Notes on a Small Designed Protein Against Lsai_1036

The most distinctive residue at this site is an arginine: a positive charge in a loop that is otherwise mostly greasy, with a tyrosine just before it and a proline, leucine, isoleucine and leucine just after. A binder here has to satisfy that charge and cover the hydrophobic residues around it. The target is Lsai_1036, a UPF0125 family protein from Legionellaceae, and the binder is a 91-residue minibinder. Every structure and every binding effect described here is computed; none has been measured.

Target sequence: MIKVEVVYVPVTKAVVHRALDLKPGATVSDALHASEIYEIHPETRGYSVGIFSKQVSLAHVLKEGDRIEIYRPLILDPKESRRKKANVLSEKNKI
Starting binder sequence: SLQDYPSGGERLLVLMVENAKIEHGEMSDEQVKVLRYLFRGYSLKQLRDNAKFFKKQIKEVDPDSPLGKIFKAVLKAIKERIKIKKKELAQ

Here is the predicted structure of the unmutated complex.
């Protein structure tokens, strides 16, 4: 088993921190599912992820001690605000 | 701006600072605990680079403003971690 962590900083809610024990060869995708983060914070579907601030793919193979970080868009940064605006429009269109 | 943070370590830190800005000021005790957790993963070089950055940011704002208080809280946590890291390396 390898020990990894998942961390997510939501906008107005408590930081999510999960410690996980996974099989050797587990991917970032495996860790995200094991953490239940998509159920607790559905907005995290499609957010970029990284390990110690270096962006990785969901297929990235984990190592002992990896910290998986989920990056929400910035609200107060104009570049990130444009991305946030697009997400809001997408949510409205689903109705 | 938050986009000017030193490379290699700042994405969660930037999000923590933004949350404090949205909440109109001082970092809560819980947020400070998260900062300490985040900085455990930083190298001494990353910590020193961020300390320099936040020292500069503090000079550019009213230190008693909400933003000034946020930057001071971040810098304090960085300095605490630097002290710990230096003791570990001196062994």
């Amino acid at each position: 088993m390898i020990k990894v962590e998942v961390v997510y900083v939501p906008v107005t809610k408590a930081v999510v921190h999960r410690a996980l024990d996974l099989k050797p060869g587990a991917t970032v995708s495996d860790a995200l599912h094991a953490s239940e983060i998509y159920e607790i914070h559905p907005e995290t579907r499609g957010y970029s992820v990284g390990i110690f601030s270096k962006q990785v793919s969901l297929a990235h193979v984990l190592k002992e001690g990896d910290r998986i970080e989920i990056y929400r868009p910035l609200i107060l940064d104009p570049k990130e605000s444009r991305r946030k605006k697009a997400n809001v429009l997408s949510e409205k269109n689903k109705i | 701006s938050l986009q000017d943070y030193p490379s290699g370590g700042e994405r969660l830190l930037v999000l923590m600072v933004e949350n404090a800005k949205i909440e109109h000021g001082e970092m809560s005790d819980e947020q400070v605990k998260v900062l300490r957790y985040l900085f455990r993963g930083y190298s001494l070089k990353q910590l020193r680079d961020n300390a320099k950055f936040f020292k500069k940011q503090i000079k550019e704002v009213d230190p008693d403003s909400p933003l000034g208080k946020i930057f001071k809280a971040v810098l304090k946590a960085i300095k605490e971690r630097i002290k710990i890291k230096k003791k570990e390396l001196a062994q």

The arginine is the target's R72, in the loop running from Y71 to D77. In the starting design, helix 1 of the binder lies along this loop. The binder's E18 forms a salt bridge with R72 and hydrogen-bonds to the backbone of I75 and L76, while binder residues L15, V14 and R11 cover R72, L74 and Y71. Further along helix 1, N19 reaches the target's loop from V9 to V15. Helix 2 supplies Y37 and L38, which meet the target's strands near E5, H17 and R67. The starting design is the first incumbent, meaning the best design so far, and each variant below is built from the incumbent of its moment.

The first variant carries R11F+N19L, both on helix 1, and it is a far poorer predicted binder than the incumbent. R11 lies against the target's Y71, while N19 hydrogen-bonds to R72 and to the backbone of P10 and also touches V11. The variant has no reliable predicted pose, so no new contacts can be read. Leucine cannot hydrogen-bond through its side chain, which may be part of the problem, but the two mutations are not separated. The incumbent stays.

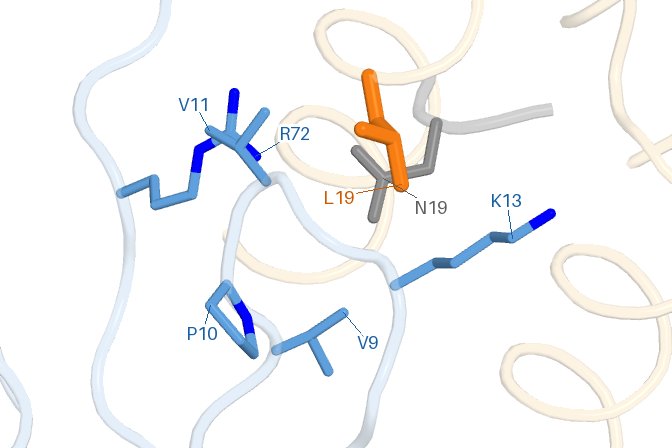
Close-up of N19L on the binder, with target residues V9, P10, V11, K13 and R72; the old side chain is gray, the new one orange and the target blue. Each close-up shows one of several predicted models, with close polar atoms joined by dashes; the description keeps to bonds found in a majority of the models.

Next comes G8E+L12E+E18M, again on helix 1. The calculation strongly disfavors it, and the incumbent is kept. G8 only grazes the target's S53, L12 covers V7, E69 and Y71, and E18 holds R72. No dependable bound pose emerges. A plausible reason is charge: L12E puts an acid beside the target's acidic E69, while E18M removes the acid that pairs with R72. Which mutation matters most is unknown.

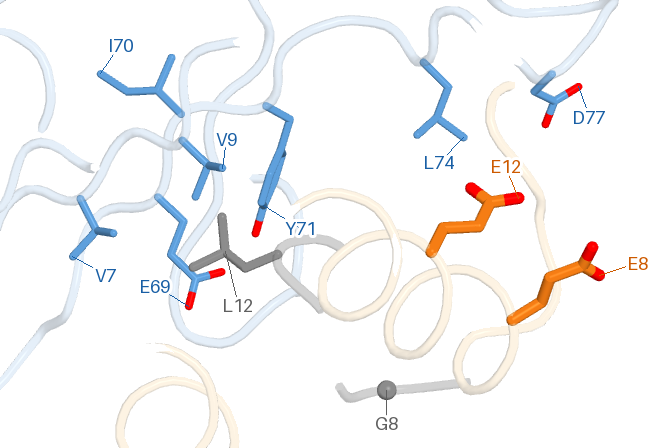
Close-up of L12E and G8E, laid onto the earlier design's pose, with target residues including V7, E69, Y71 and L74.

The variant G9R+N19M is computed to be strongly unfavorable, so the incumbent is unchanged. G9, near the start of helix 1, uses its backbone to hydrogen-bond to the target's S53; N19 makes the polar contacts already described. The bound arrangement cannot be predicted with confidence. Arginine is far bulkier than glycine, and methionine lacks asparagine's hydrogen-bonding group, so either change could contribute.

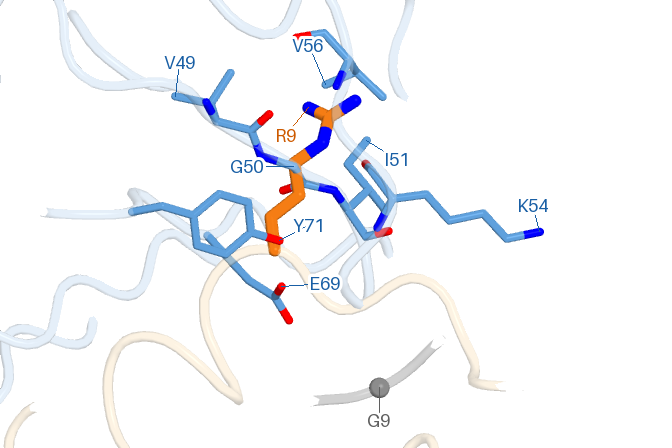
Close-up of G9R, laid onto the earlier design's pose, with target residues including G50, K54, E69 and Y71.

In E18D+E23D+Y37I, two helix 1 acids are shortened and a helix 2 tyrosine becomes isoleucine. This is a much poorer predicted binder, and it is not carried forward. E18 bridges R72, E23 lightly touches the target's T12, and Y37 hydrogen-bonds to E5 and H17 while lying against V7 and R67 as well. The model gives no pose firm enough to compare. Aspartate keeps the charge of glutamate but is shorter, so D18 may not reach as well, and I37 cannot hydrogen-bond; the three effects remain mixed.

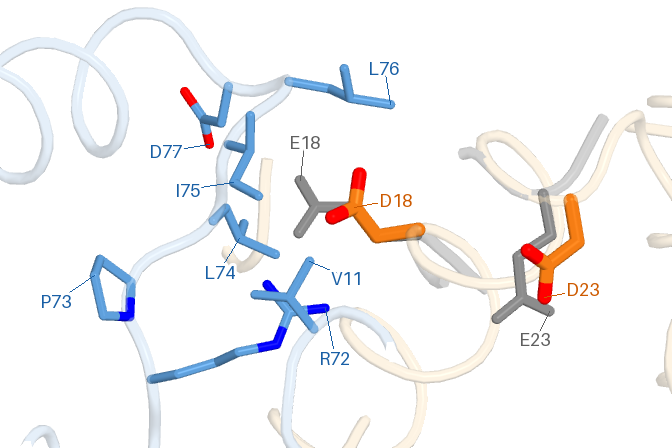
Close-up of E18D and E23D, laid onto the earlier design's pose, with target residues including V11, R72, L74, I75 and L76.

The pair V14R+L38E swaps one hydrophobic residue on each of helices 1 and 2 for a charged one. It is strongly disfavored by the calculation, and the incumbent remains. V14 sits against the target's L74, and L38 hydrogen-bonds to R67 through its backbone. Again the predicted complex is too uncertain to yield contacts. A charge at position 14 would face a greasy leucine, a likely penalty. E38 might have been expected to suit the positive R67, yet nothing in the combined result shows a benefit.

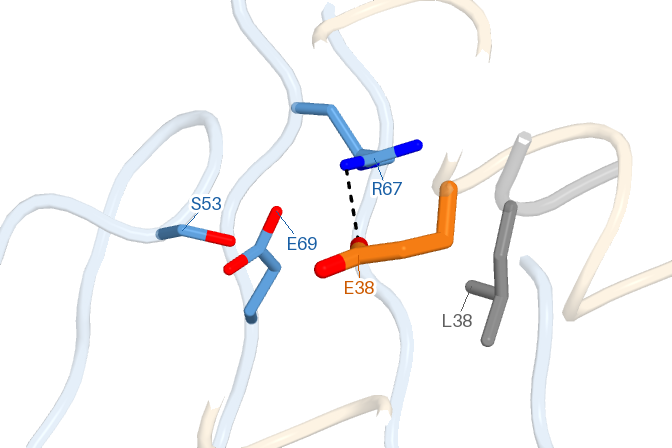
Close-up of L38E, with target residues S53, R67 and E69.

L15K+E30I+Y37H follows, with one mutation on helix 1 and two on helix 2. It is computed to be far less favorable than the incumbent, which stays. L15 covers V9 and R72 and also hydrogen-bonds to R72 through its backbone; E30 has no lasting contact with the target; Y37 engages E5, V7, H17 and R67. No credible pose is available for the variant. One likely cost is K15, which brings a positive charge towards the already positive R72, though Y37H could also contribute.

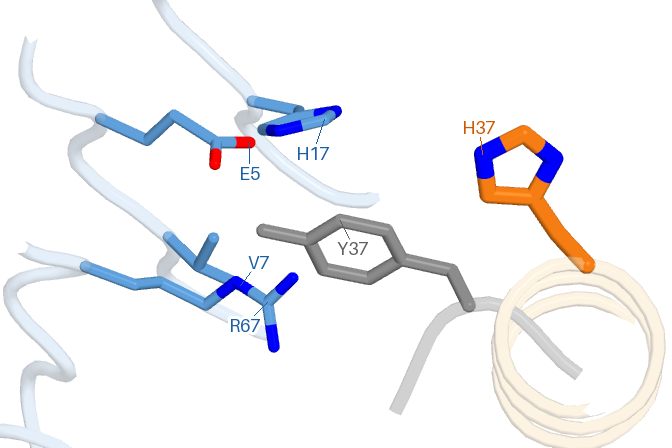
Close-up of Y37H, with target residues E5, V7, H17 and R67.

With M16V+N19I, both on helix 1, the predicted binder is again much poorer, and neither mutation is kept. M16 touches the target's V9, and N19 provides the hydrogen bonds to R72 and the P10 backbone. The variant's placement on the target is unresolved. Isoleucine, like the leucine and methionine tried at this position, has no polar group to replace asparagine's, which may hurt; the smaller valine at 16 is an untested second suspect.

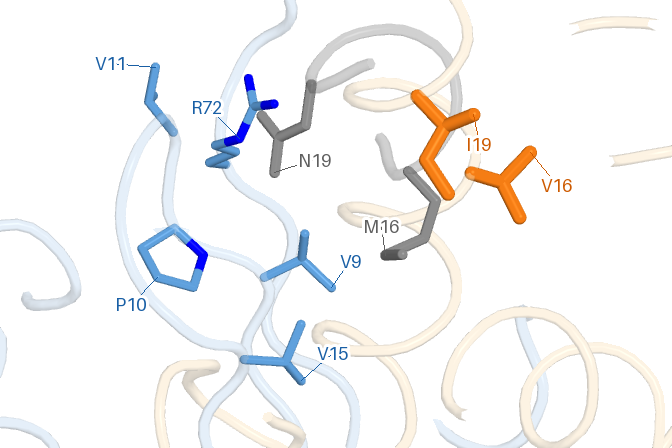
Close-up of N19I and M16V, laid onto the earlier design's pose, with target residues V9, P10, V11, V15 and R72.

Q3K+N19Y+K21Q changes one residue in the leading loop and two on helix 1. The calculation disfavors it heavily, and the incumbent holds. Q3 makes no stable contact with the target, N19 has its usual polar role, and K21 rests on L76. The model does not settle on a trustworthy complex. Tyrosine does have a hydroxyl group, so lost polarity is not a full account at 19; its much greater size may be the difficulty. The other two mutations cannot be excluded.

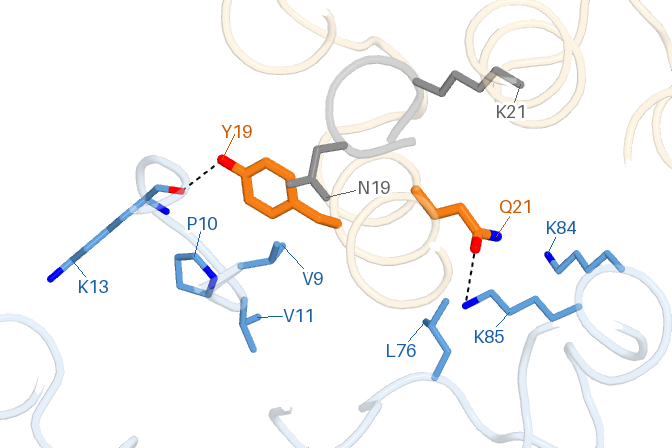
Close-up of N19Y and K21Q, with target residues including V9, P10, V11, L76 and K84.

The variant G8P+N19H+Y37R touches helix 1 twice and helix 2 once. It is a far better predicted binder, and all three mutations pass into the new incumbent. P8 grazes S53 as G8 did. H19 keeps the hydrogen bond to the P10 backbone and gives up R72 and V11 for contact with V9 and V15. R37 keeps H17 but loses E5, V7 and R67. The whole pose shifts, bringing the binder's Y5 and P6 onto L74 and L15 onto Y71, while L12 leaves V7 and Y71. Histidine offers both polarity and a flat ring, which may suit this loop, but the gain belongs to the trio as a whole.

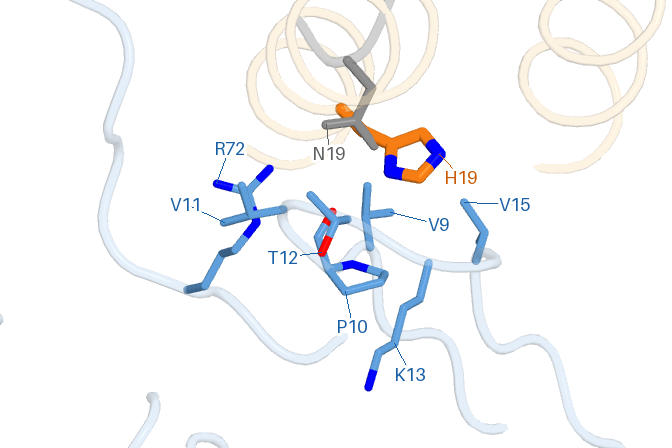
Close-up of N19H, with target residues including V9, P10, V11, V15 and R72.

A single mutation, I22Y on helix 1, is favored by the calculation, by a plain margin, and becomes part of the incumbent. I22 had been touching V11 and L76; Y22 stays on V11 and exchanges L76 for I75. Elsewhere, R37 loses its contact with H17. Since nothing else was mutated, the gain can be assigned to this position. The larger aromatic ring probably offers more surface to the hydrophobic residues here, although the number of neighbors does not grow.

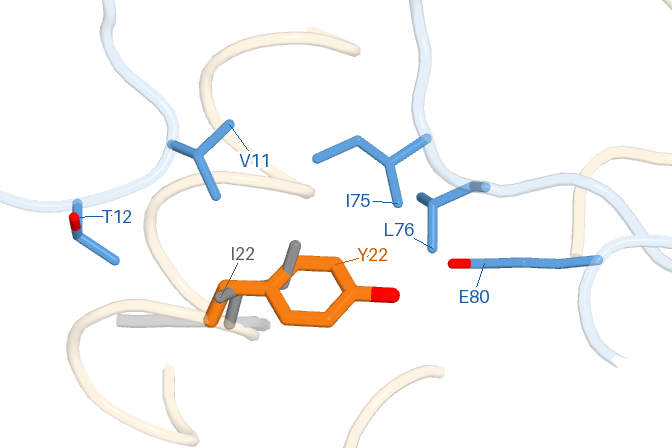
Close-up of I22Y, with target residues V11, T12, I75, L76 and E80.

L2Y+L15V, in the leading loop and on helix 1, is computed to be strongly unfavorable, so the incumbent keeps both leucines. Y2 loses the contact that L2 made with L76. V15 still meets V9 and R72, and its backbone hydrogen bond survives, but it no longer reaches Y71 or L74. R37 regains H17 and H19 gains T12, evidently without compensating. Valine's shorter side chain is a reasonable explanation for the lost reach at 15, yet the share due to L2Y is unknown.

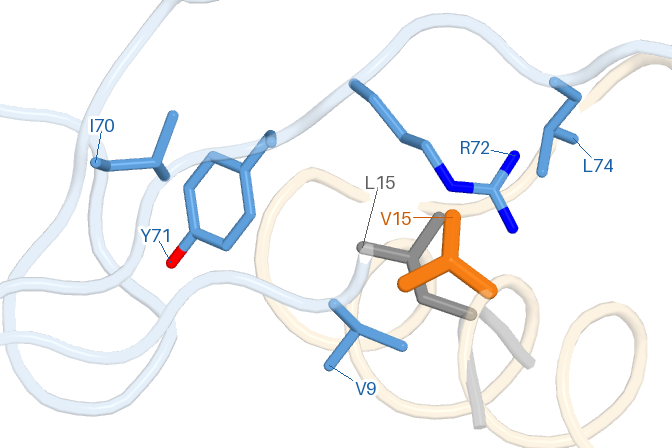
Close-up of L15V, with target residues V9, I70, Y71, R72 and L74.

R11F now appears alone, on helix 1, and is a far poorer predicted binder; R11 stays in the incumbent. Here the blame falls on one mutation. The direct contact hardly explains it, because F11 touches Y71 just as R11 did. The changes lie around it: the pose moves, P6 loses L74 and E18 loses L76, while H19 gains T12. Perhaps the rigid, bulky ring is hard to accommodate beside Y71, but that is only an inference.

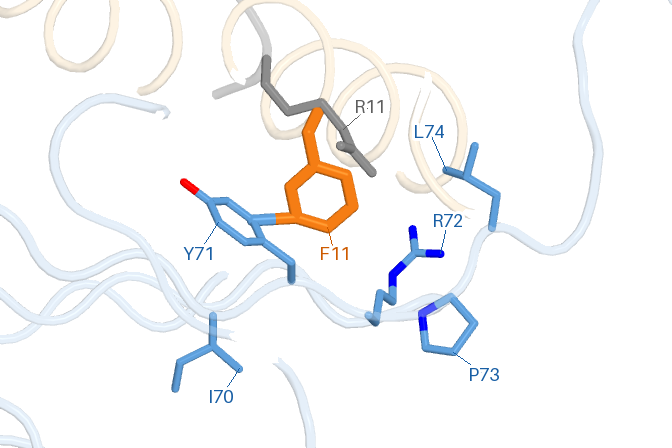
Close-up of R11F, with target residues I70, Y71, R72, P73 and L74.

S1M+L15A+L38T spans the leading loop, helix 1 and helix 2. The calculation rates it far below the incumbent, which is retained. Position 1 has no stable contact before or after. A15 keeps V9 and the backbone hydrogen bond to R72 but loses Y71, L74 and its side-chain contact with R72. T38 still hydrogen-bonds to R67 but leaves V7. As the pose shifts, H19 trades the P10 backbone for that of K13, Y5 drops L74 and V34 drops V15. Both alanine and threonine offer less hydrophobic surface than leucine, a likely cost that cannot be divided between them.

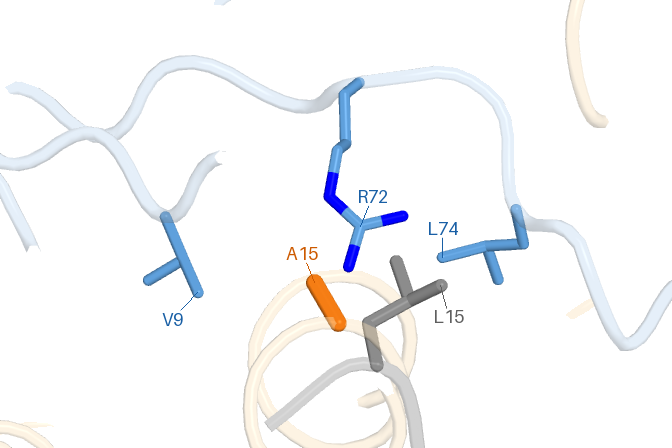
Close-up of L15A, with the old binder laid onto the new pose and target residues V9, R72 and L74.

Y22Q revisits the helix 1 position that became tyrosine. Tested alone, it is much less favorable by computation, and Y22 stays. Q22 retains only a faint touch on V11 and loses I75. The pose moves too: Y5 leaves L74, E23 leaves T12 and L38 leaves V7. R37 gains a salt bridge with E5 and H19 a hydrogen bond to the K13 backbone, but these do not rescue the prediction. A polar, non-aromatic side chain seems a poor match for V11 and I75.

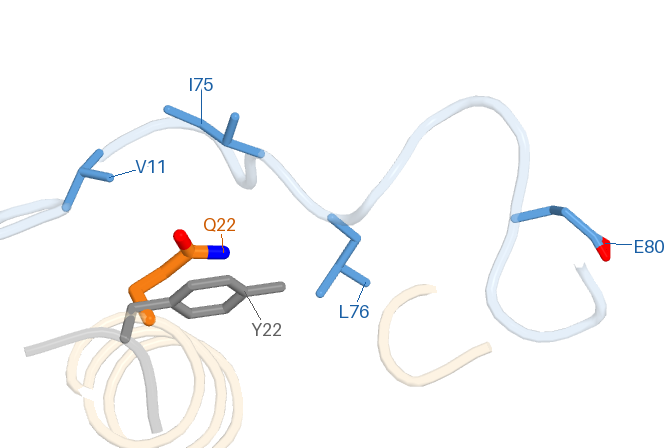
Close-up of Y22Q, with target residues V11, I75, L76 and E80.

R11L+K21L places two leucines on helix 1. The pair is a better predicted binder, plainly so, and both mutations join the incumbent. L11 keeps Y71 and adds L74, whereas R11 had only Y71. K21 had just a marginal touch on L76, and L21 has no lasting contact at all. R37 regains H17, while L15 gives up L74. The contacts point to L11, whose hydrophobic side chain suits L74, but K21L was never tried without it, so the credit stays shared.

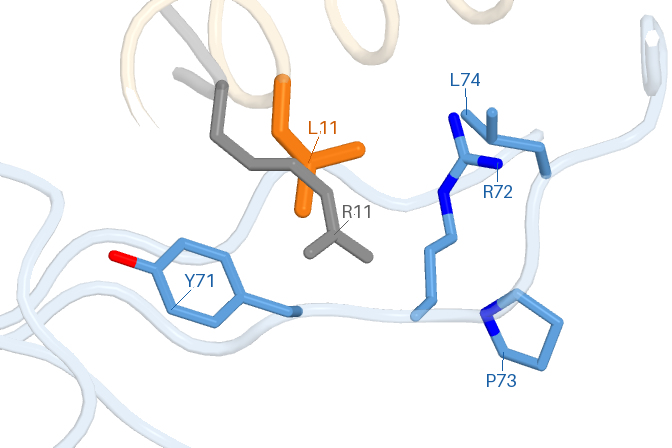
Close-up of R11L, with target residues Y71, R72, P73 and L74.

L15M, a lone helix 1 mutation, is computed to be neutral: about level with the incumbent, which therefore keeps L15. M15 makes the same contacts as leucine, with V9, Y71 and R72, and the same backbone hydrogen bond to R72. E18 gains some contact with R72 and L38 loses V7. Methionine is also long and hydrophobic, which probably explains why so little changes.

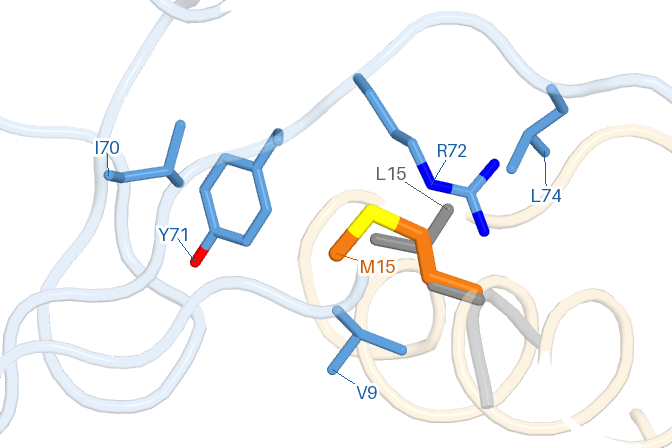
Close-up of L15M, with target residues V9, I70, Y71, R72 and L74.

L2M+D4E+L11I alters two residues in the leading loop and one on helix 1. The calculation finds essentially no difference, so the incumbent is unchanged. M2 holds L76 and P78 just as L2 did. E4 loses D4's faint contact with P78 and R82. I11 only skims Y71 and no longer touches L74, but L15 picks up L74; Y5 loses P78. The reshuffled hydrophobic contacts may roughly balance, though offsetting effects among the three mutations could be hidden.

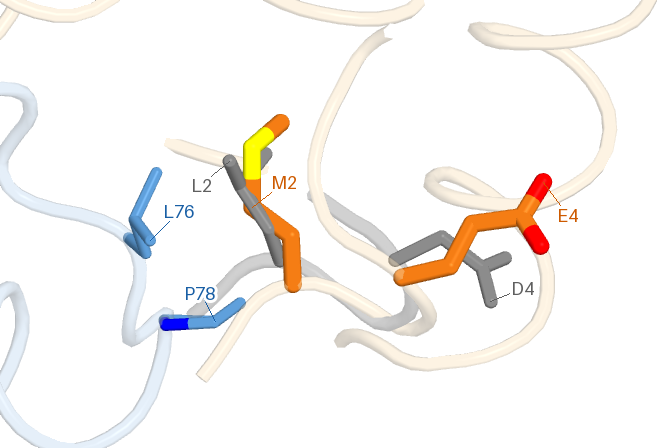
Close-up of L2M and D4E, with the old binder laid onto the new pose and target residues L76 and P78.

L15M+E23K, both on helix 1, is a poorer predicted binder, and the incumbent stays. M15 reproduces leucine's contacts. E23 touches T12 and hydrogen-bonds to the K13 backbone; K23 still touches T12 but hydrogen-bonds to the T12 backbone instead. New contacts appear from Y5 to D77, from H19 to the V11 backbone and from Q46 to the F52 backbone, while L38 loses V7. The contacts do not explain the decline. Because L15M alone was neutral, E23K is the likelier cause, perhaps because it puts a positive charge near the positive K13.

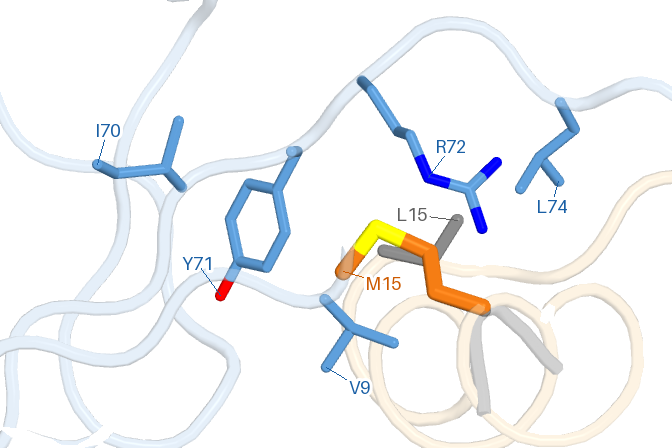
Close-up of L15M in the variant that also carries E23K, with target residues V9, I70, Y71, R72 and L74.

E23K by itself is also disfavored by the calculation, so E23 remains. K23 keeps its contact with T12 but loses the hydrogen bond to the K13 backbone, and H19's new hydrogen bond to the V11 backbone does not make up for it. With only one mutation present, the drop belongs to position 23. The same charge argument applies, lysine facing lysine, and remains an inference.

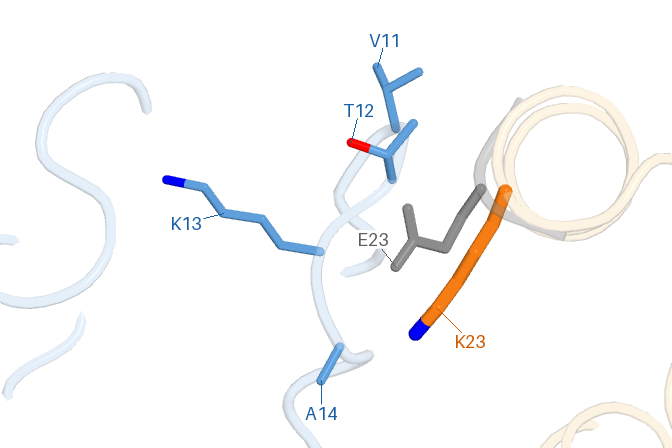
Close-up of E23K, with target residues V11, T12, K13 and A14.

The best design overall is therefore the R11L+K21L variant, which also carries G8P, N19H, Y37R and I22Y. It is predicted to be a far better binder than the starting design.

Final binder sequence: SLQDYPSPGELLLVLMVEHALYEHGEMSDEQVKVLRRLFRGYSLKQLRDNAKFFKKQIKEVDPDSPLGKIFKAVLKAIKERIKIKKKELAQ

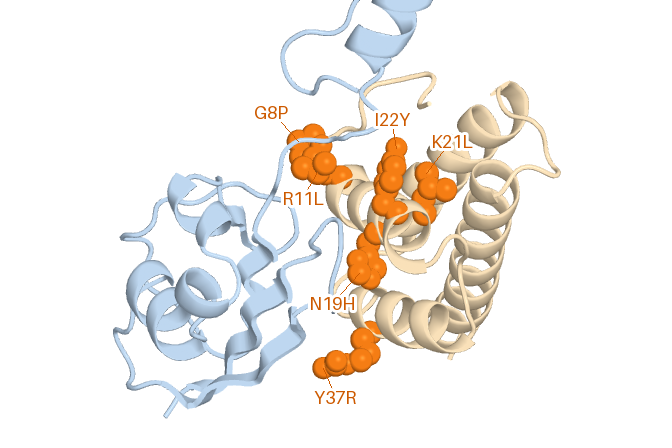
The whole final complex, with the target pale blue, the binder pale orange and the side chains that differ from the start shown as orange spheres.

What does this target want from a binder? The predictions favor a first helix that alternates greasy and polar duties. At binder position 18, they favor glutamate, which pairs with R72 and reaches the backbone of I75 and L76; methionine and aspartate both appear only in disfavored combinations. At 15, a long hydrophobic side chain suits V9, Y71 and R72: leucine and methionine are equivalent, while valine, alanine and lysine fare badly, always alongside other mutations. At 11, leucine is favored together with K21L, isoleucine is tolerated in a mixed variant, and phenylalanine is poor on its own.

Position 22 gives clear evidence, from single mutations, for tyrosine over isoleucine or glutamine against V11 and I75. At 23, glutamate is favored over lysine near K13. At 19, the predictions favor histidine, which can hydrogen-bond to the P10 backbone; leucine, isoleucine, methionine and tyrosine all sit in poor combinations, and histidine's own gain came with G8P and Y37R. That shared result is also the only support for arginine at 37. On helix 2, leucine at 38 is best left alone, since glutamate and threonine appear only in disfavored mixtures.

The things to avoid are charges facing the greasy loop, a positive charge next to R72 or K13, and shortened side chains at 15. Mutations at 9, 12, 14 and 16 were tested only in groups, so caution there is sensible rather than proven.